The site on this DUF2795 domain-containing protein from Cystobacter posed a mixed chemical problem. A loop presented an arginine beside a glycine, nonpolar side chains and accessible backbone, while a neighbouring helix carried a tryptophan close to acidic and amide groups. An antibody Fv had to cover the greasy surfaces while finding partners for the polar groups among them.

Target sequence: MDDPAGLVLALTQALRGAVFPLSRSQLVWLARENDAAASLLTRLSGLPEGVFASLAEVERALGVQAGEGTPATVPPPPSPNPR

Starting Fv: VH: EVQLVQSGAEVKKPGESLKISCKGSGYNSPNVIVGWVRQMPGKGLEWMGDINLLNSETTYSEKFKVQVTISADKSISTAYLQWSSLKASDTAMYYCARQIELRGIMVRMGLGYWGQGTLVTVSS VL: DIVMTQTPLSLSVTPGQPASISCRSSQSLSYGGGSAWLHWYLQKPGQSPQLLIYKTKKRFSGVPDRFSGSGSGTDFTLKISRVEAEDVGVYYCSQLLETEDTFGQGTKVEIK

Predicted starting complex, target first:
Amino acid sequence: MDDPAGLVLALTQALRGAVFPLSRSQLVWLARENDAAASLLTRLSGLPEGVFASLAEVERALGVQAGEGTPATVPPPPSPNPR
Amino acid sequence: EVQLVQSGAEVKKPGESLKISCKGSGYNSPNVIVGWVRQMPGKGLEWMGDINLLNSETTYSEKFKVQVTISADKSISTAYLQWSSLKASDTAMYYCARQIELRGIMVRMGLGYWGQGTLVTVSS
Amino acid sequence: DIVMTQTPLSLSVTPGQPASISCRSSQSLSYGGGSAWLHWYLQKPGQSPQLLIYKTKKRFSGVPDRFSGSGSGTDFTLKISRVEAEDVGVYYCSQLLETEDTFGQGTKVEIK
Repeated sequence: MDDPAGLVLALTQALRGAVFPLSRSQLVWLARENDAAASLLTRLSGLPEGVFASLAEVERALGVQAGEGTPATVPPPPSPNPR
Repeated sequence: EVQLVQSGAEVKKPGESLKISCKGSGYNSPNVIVGWVRQMPGKGLEWMGDINLLNSETTYSEKFKVQVTISADKSISTAYLQWSSLKASDTAMYYCARQIELRGIMVRMGLGYWGQGTLVTVSS
Repeated sequence: DIVMTQTPLSLSVTPGQPASISCRSSQSLSYGGGSAWLHWYLQKPGQSPQLLIYKTKKRFSGVPDRFSGSGSGTDFTLKISRVEAEDVGVYYCSQLLETEDTFGQGTKVEIK
């Protein structure tokens, strides 16, 4: 999963039904319950230990975000809170 | 054992306000998701919305989001469904229901536990 | 916007015989080859609904194994291998991925 947008979509699918906050082990369990690909399960298992408050927090920890990607030198968007 | 106990039946007139309740017991997950489902007389089930009792985050069906308010008081494990001005077309059975819990966490994978229903009758 | 359509809307079954109820969604409920997010409920006469099957085929706690679910994409089936008198009521399929049209219209099952 090299595409950040594709990874975000895969993560959204893998974590359907999530009710945050969730720990790393709970994220991995839910992703497995949702038949996530082994590559995604490996990435989730590599997250730091702790509790994640939202899908956006998981995305940030994996280095991806939908539509907020990796701008080179883009200033913050005018919208107050995309997540 | 998970139990959801709803407030009793209501007979109201159009234009009156109403707040009905759903009190949960039997499990201590902090992330309890309670939903509300309407069943009009002789009709099927309609999901209205839900609330996370921990943080009061709500989700509404588009059909219902301007018609009702869903709220909660987590200190007494209670969710509420509220109308500011009832219409005769609000006459229905209203159920609360809780999402299932798997491996000790709340998941949005089905409404596993249901209250007994609150019959609301709105007539002149 | 997902529309859930059940067939038949009514079913009369001889006790001990199998029954089958179909549910069709207007959009696929399957994601990446995983189990689809389609659930089944029973509302017995005068009772609250009860969950039978979640995620297409998983039986909820206490549900007899004569109930089974199957399907993928847009087509799903609930089967009762041997209908008993206590199985009468209205069966609903349901999806929880969209906030609109989360329940099918229901299938009434009666004993003839």

Binder residues carry H: for the heavy chain or L: for the light chain, target residues have no prefix, and numbering runs sequentially along each chain. All structures and binding outcomes here were computational predictions, and none was measured.

In the starting model, H:N31, H:I33 and H:M106 gathered around target V19, while H:L102, H:R103 and H:I105 of CDR-H3 lay against W29. H:R108 formed a main-chain hydrogen bond with the backbone of G17. On the light chain, L:Y31, L:W37 and L:L97 met R16, and L:K55 and L:K58 engaged the polar patch at E33 and N34. This Fv was the first working design, and each candidate was built on and compared with the working design of its time.

The first candidate, L:Y31->L, was expected to make little difference and was not kept. The CDR-L1 tyrosine had rested against Q13 and R16, whereas leucine only grazed them. Losing that packing at no evident cost suggested that the ring contributed little.

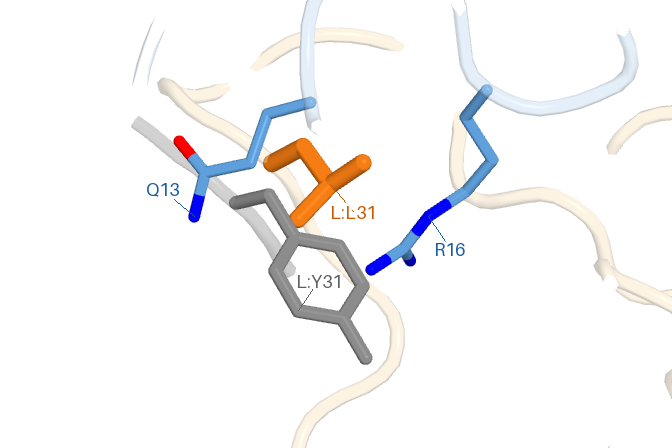
L:Y31->L beside Q13 and R16, with the old side chain gray, the new one orange and target residues blue. These views use one predicted model apiece and draw its polar contacts as dashes; the text follows the consensus of the predictions, so the two can differ.

H:L102->I + H:R103->W was expected to hurt. Both CDR-H3 positions still touched W29, but the binder shifted on the target. A beta-branched residue next to a bulky indole may have fitted the tryptophan less comfortably, although their effects could not be separated.

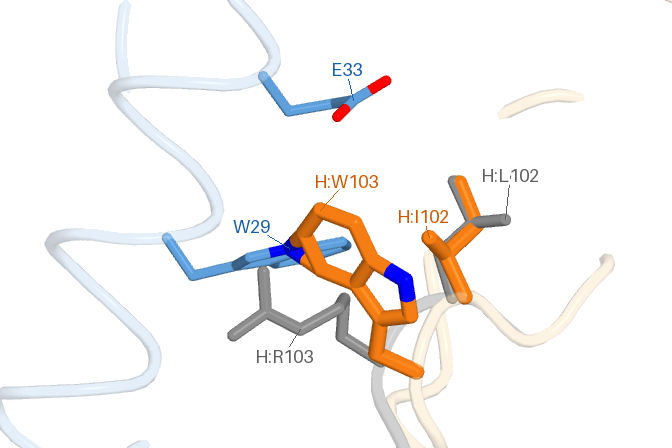
H:L102->I + H:R103->W near W29 and E33, with the old binder overlaid on the new pose.

No real change was expected from H:I33->V + H:M106->F, and the working design stood. Valine, one carbon smaller than isoleucine, still reached V19 from CDR-H1. Phenylalanine only brushed V19 where the flexible methionine had settled against it, so the larger side chain brought no closer fit.

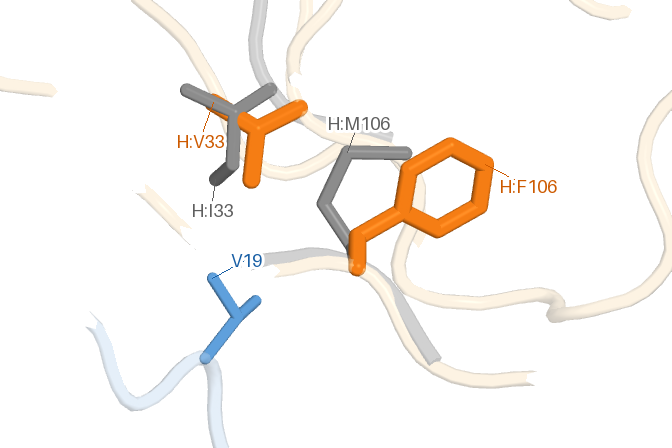
H:I33->V + H:M106->F around V19.

H:N31->L + H:L102->F + H:I105->G + L:Y31->L was expected to hurt binding. H:L31 lost hold of V19, and glycine gave up the isoleucine's packing against Q26 and W29, while H:F102 and L:L31 kept their partners. The pose moved, adding backbone hydrogen bonds to Q26 and V19 but removing the packing of H:R108 against G17. The new bonds apparently did not repay the lost packing.

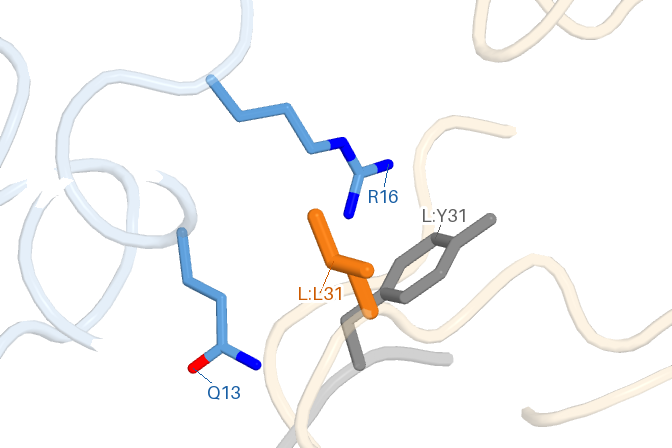
L:Y31->L beside Q13 and R16, with the old binder overlaid on the new pose.

L:Y31->D was expected to help, and it became the working design. Where tyrosine had simply leaned on Q13 and R16, aspartate formed a salt bridge with R16, stayed packed against it and gained a backbone hydrogen bond to Q13. Since leucine here had changed little, the likely benefit was a negative charge placed beside the arginine's guanidinium group.

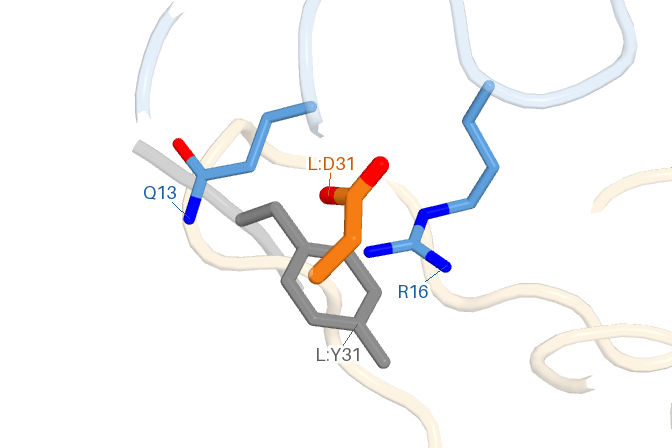
L:Y31->D beside Q13 and R16.

H:I105->F was expected neither to help nor to hurt, so isoleucine stayed. The ring kept Q26 and W29 and also reached L22, with a shift in pose. The added nonpolar contact may have been offset by the movement needed to accommodate it.

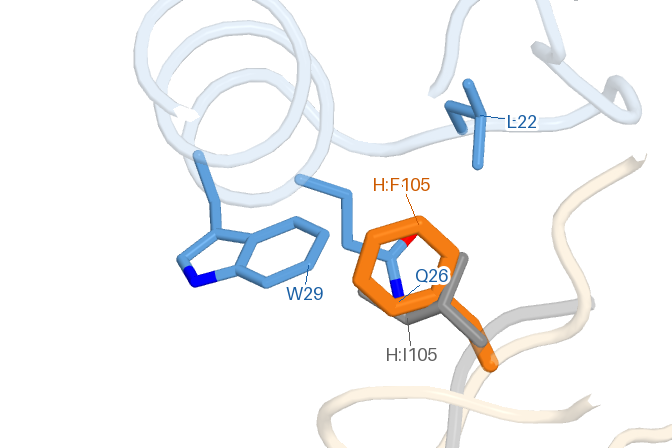
H:I105->F among L22, Q26 and W29, with the old binder overlaid on the new pose.

The mutation H:N31->D was expected to hurt badly. In the working design, this CDR-H1 asparagine lay against V19 and hydrogen-bonded to its backbone. With aspartate, the complex could not be modelled reliably, leaving no new contacts to inspect. A plausible cause was that an amide can donate a hydrogen bond to a backbone carbonyl, while a carboxylate cannot and is costly to bury beside valine.

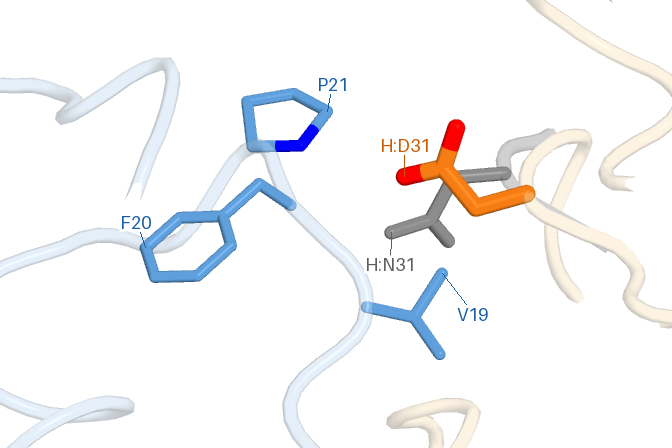
H:N31->D with V19, F20 and P21.

The pair H:I33->V + L:L97->F was expected to help, and both mutations were carried forward. Valine stayed on V19, and phenylalanine in CDR-L3 kept the leucine's packing and backbone hydrogen bond with R16, although L:D31 lost its bond to Q13. An aromatic face suits arginine, and the valine had earlier appeared in a neutral pair. That made phenylalanine the likelier contributor, but neither was tried alone.

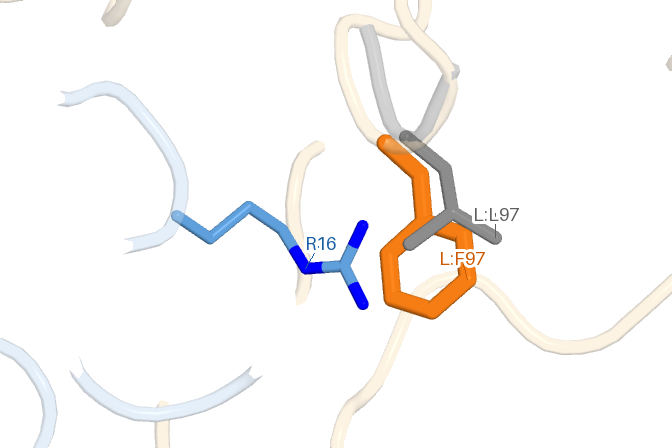
L:L97->F beside R16.

H:S29->F + H:L54->Y + H:R108->K + L:G32->S was expected to help, and all four entered the working design. Serine gave CDR-L1 a hydrogen bond to Q13 that glycine had lacked, and nearby L:S35 gained one to D35. In CDR-H2, tyrosine replaced leucine against P21, a ring that often pairs well with aromatics. Lysine preserved the arginine's contacts with G17, and H:29 had no lasting target contact before or after. The gain could not be assigned to any one mutation.

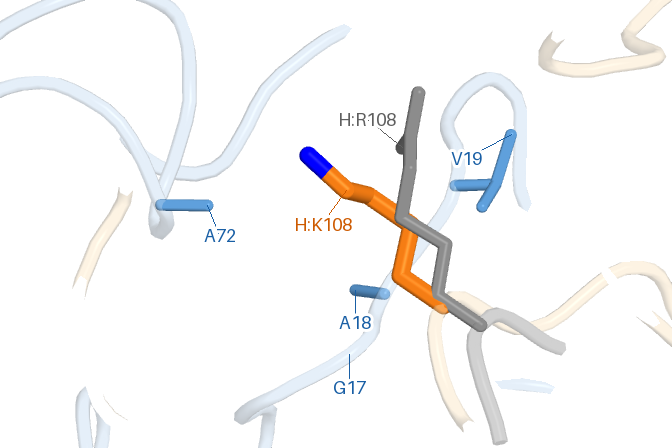
H:R108->K with G17, A18, V19 and A72.

Binding was expected to suffer with H:T59->Q + H:L102->M. Position H:59 in CDR-H2 stayed clear of the target, while methionine kept W29 and extended to E33. These contacts did not explain the loss.

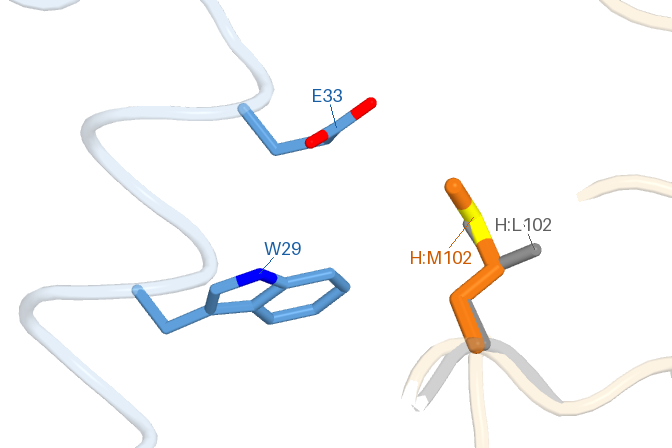
H:L102->M near W29 and E33.

On its own, H:K108->N was expected to hurt. Asparagine retained the backbone hydrogen bond and packing with G17, yet R16 lost both its salt bridge to L:D31 and its backbone hydrogen bond with L:F97. A long, positive side chain at this CDR-H3 position may therefore have supported the neighbouring light-chain contacts.

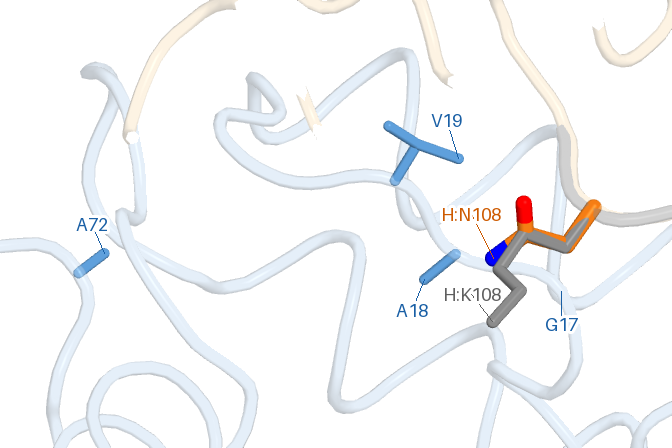
H:K108->N with G17, A18, V19 and A72.

H:N52->Y + H:M106->P + L:S30->T + L:D31->T was expected to hurt severely. Tyrosine traded the asparagine's hydrogen bond to the F20 backbone for packing against V19, and L:T31 could not keep the R16 salt bridge. Proline still touched V19, and L:30 remained off the interface. H:N31 also lost V19 and L:F97 its bond to R16, though L:K55 gained a salt bridge with E33. The combined loss of polar anchors along the target loop was the probable cause.

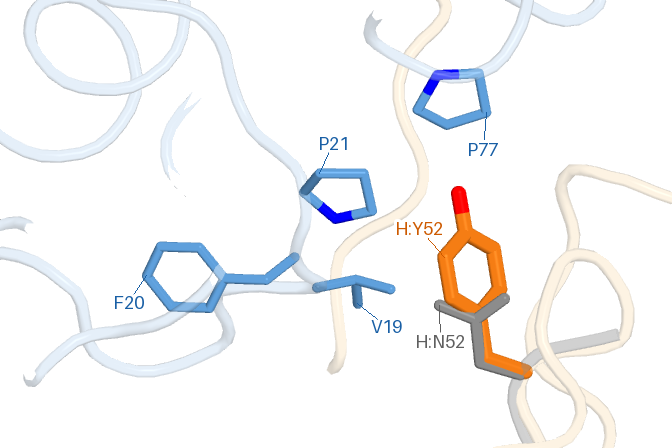
H:N52->Y near V19, F20 and P21, with the old binder overlaid on the new pose.

Considerable harm was expected from H:Y54->S + H:K108->G. Serine scarcely reached P21, which tyrosine had covered, and glycine kept the backbone bond to G17 without the packing. In the altered pose, H:N31 gained a hydrogen bond to the P21 backbone, but L:F97 came away from R16 and L:W37 from N34. Removing two large side chains together seemed to loosen the fit across both chains.

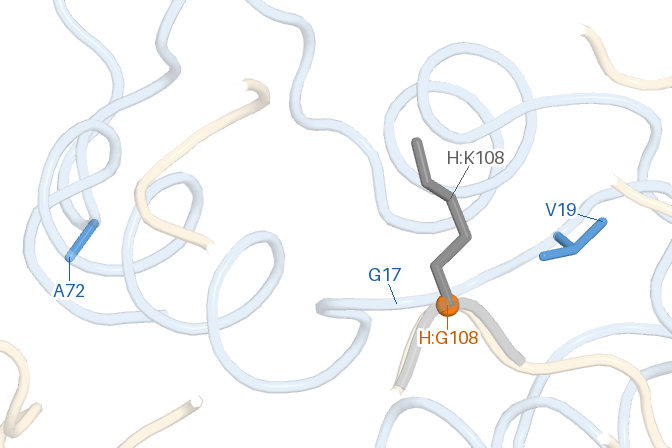
H:K108->G with G17, V19 and A72.

H:V33->N + H:E57->Y + H:V107->Y + H:M109->R was expected to hurt greatly, and no dependable pose emerged. Previously the two valines had sat against V19 and W29, H:M109 had skimmed R16, L30, E33 and N34, and H:E57 had made no stable contact. Polarity beside V19, bulk beside W29 or positive charge near R16 could each have been responsible.

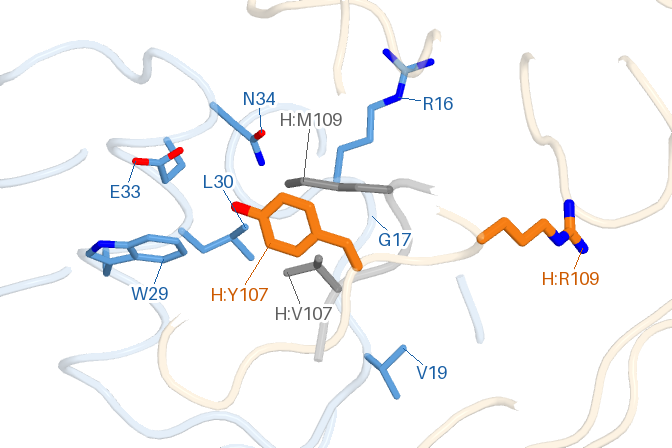
H:V107->Y + H:M109->R among R16, G17, V19, W29, L30, E33 and N34.

The candidate H:V107->L + L:T99->N was expected to hurt. Leucine added L30 to the valine's contact with W29, while L:99 remained away from the target. Meanwhile, the light chain lost hydrogen bonds to N34 and D35, and L:D31 stopped packing against Q13. Extra bulk in CDR-H3 may have disturbed that polar edge, though an indirect effect of L:N99 was also possible.

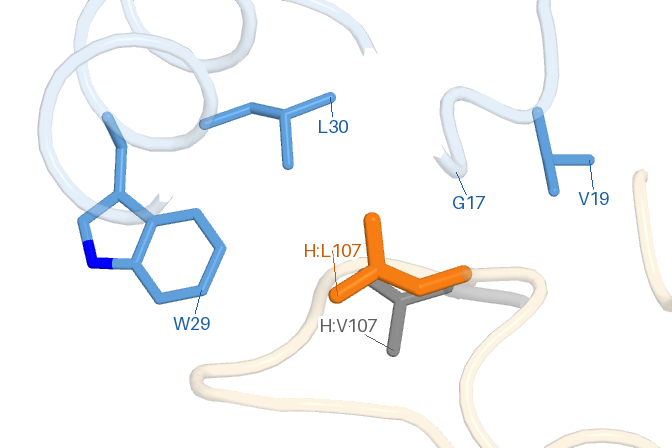
H:V107->L near G17, V19, W29 and L30, with the old binder overlaid on the new pose.

H:V34->I + H:K108->R was expected to leave binding about the same and was not adopted. Neither residue at H:34 engaged the target, and arginine reproduced the lysine's contacts with G17, although H:V107 slipped off W29. Either long, basic residue appeared acceptable, which suggested that the earlier switch to lysine had mattered less than its companions.

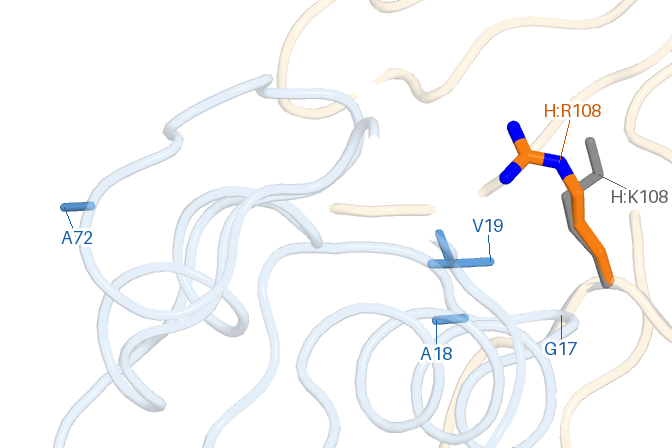
H:K108->R with G17, A18, V19 and A72.

H:L102->Y, tried alone, was expected to hurt. Tyrosine still met W29, but the binder moved, breaking the L:K58 salt bridge with E33 and the hydrogen bonds of L:K55 to N34 and L:F97 to R16. New contacts from H:V107 to G17 and L:W37 to N34 evidently fell short of compensating. The larger ring seemed to fit only at the light chain's expense.

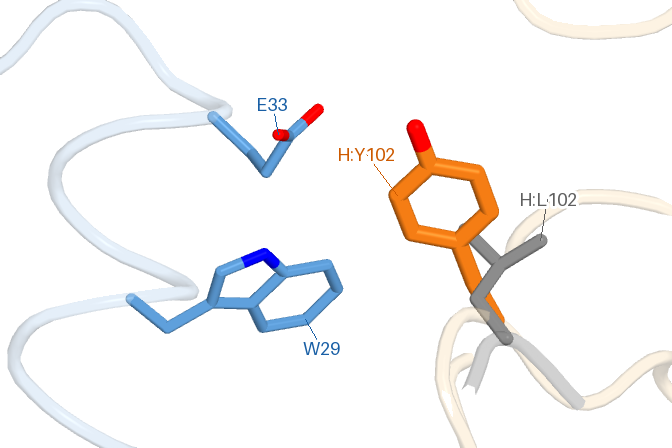
H:L102->Y near W29 and E33, with the old binder overlaid on the new pose.

H:E57->N + H:L102->M + H:M106->T + L:D31->W was expected to hurt sharply. Tryptophan lay against Q13 and R16 but forfeited the salt bridge, and the shorter threonine hardly reached V19. H:M102 stayed on W29, and H:57 stayed off the target. The pose changed and light-chain hydrogen bonds to Q13, R16 and N34 disappeared, losses that probably outweighed new contacts with G17 and E33.

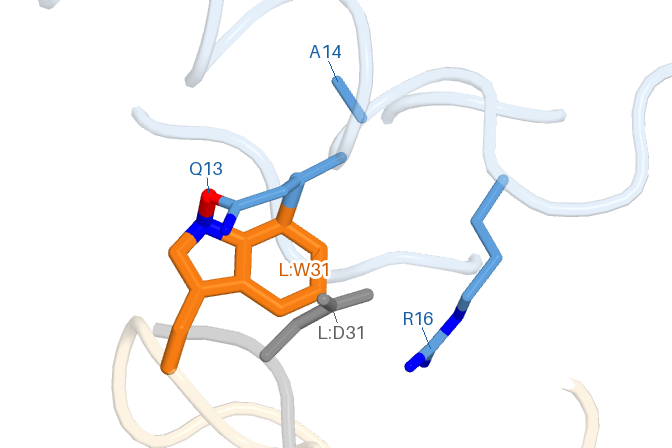
L:D31->W beside Q13, A14 and R16.

The best design overall carried H:S29->F + H:I33->V + H:L54->Y + H:R108->K + L:Y31->D + L:G32->S + L:L97->F. It was predicted to bind far better than the starting Fv, and its interface was modelled with confidence.

Final Fv: VH: EVQLVQSGAEVKKPGESLKISCKGSGYNFPNVVVGWVRQMPGKGLEWMGDINLYNSETTYSEKFKVQVTISADKSISTAYLQWSSLKASDTAMYYCARQIELRGIMVKMGLGYWGQGTLVTVSS VL: DIVMTQTPLSLSVTPGQPASISCRSSQSLSDSGGSAWLHWYLQKPGQSPQLLIYKTKKRFSGVPDRFSGSGSGTDFTLKISRVEAEDVGVYYCSQLFETEDTFGQGTKVEIK

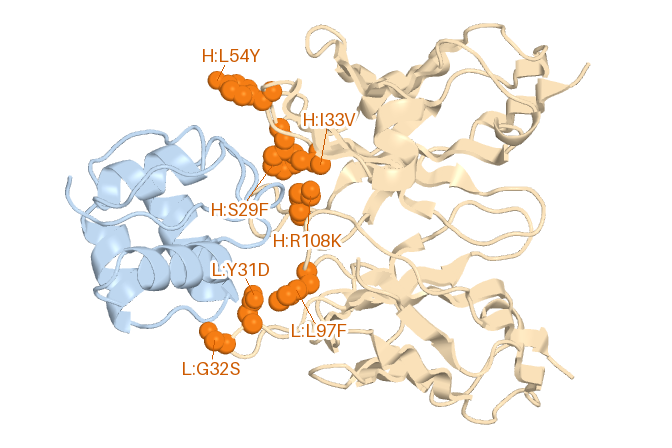
The whole final complex, with the target pale blue, the binder pale orange and side chains that differ from the start as orange spheres.

Around R16, the predictions favored aspartate at L:31, the only mutation expected to help when tried alone, flanked by aromatic residues at L:37 and L:97. Along the rest of the target loop, they favored neutral amides at H:31 and H:52 for hydrogen bonds to the backbone, and lysine or arginine at H:108 over G17. The preferred design covered V19 with valine at H:33 and methionine at H:106, and P21 with tyrosine at H:54, although these positions and H:52 were varied only in combination.

At W29, the predictions favored keeping leucine at H:102, arginine at H:103 and valine at H:107, with isoleucine or phenylalanine at H:105. Serines at L:32 and L:35 and lysines at L:55 and L:58 served the polar edge of Q13, D35, N34 and E33. The changes to avoid, on these predictions, were an acid at H:31, a short side chain at H:108, loss of the charge at L:31, and added bulk at H:102 or H:107, which tended to come with the loss of contacts elsewhere.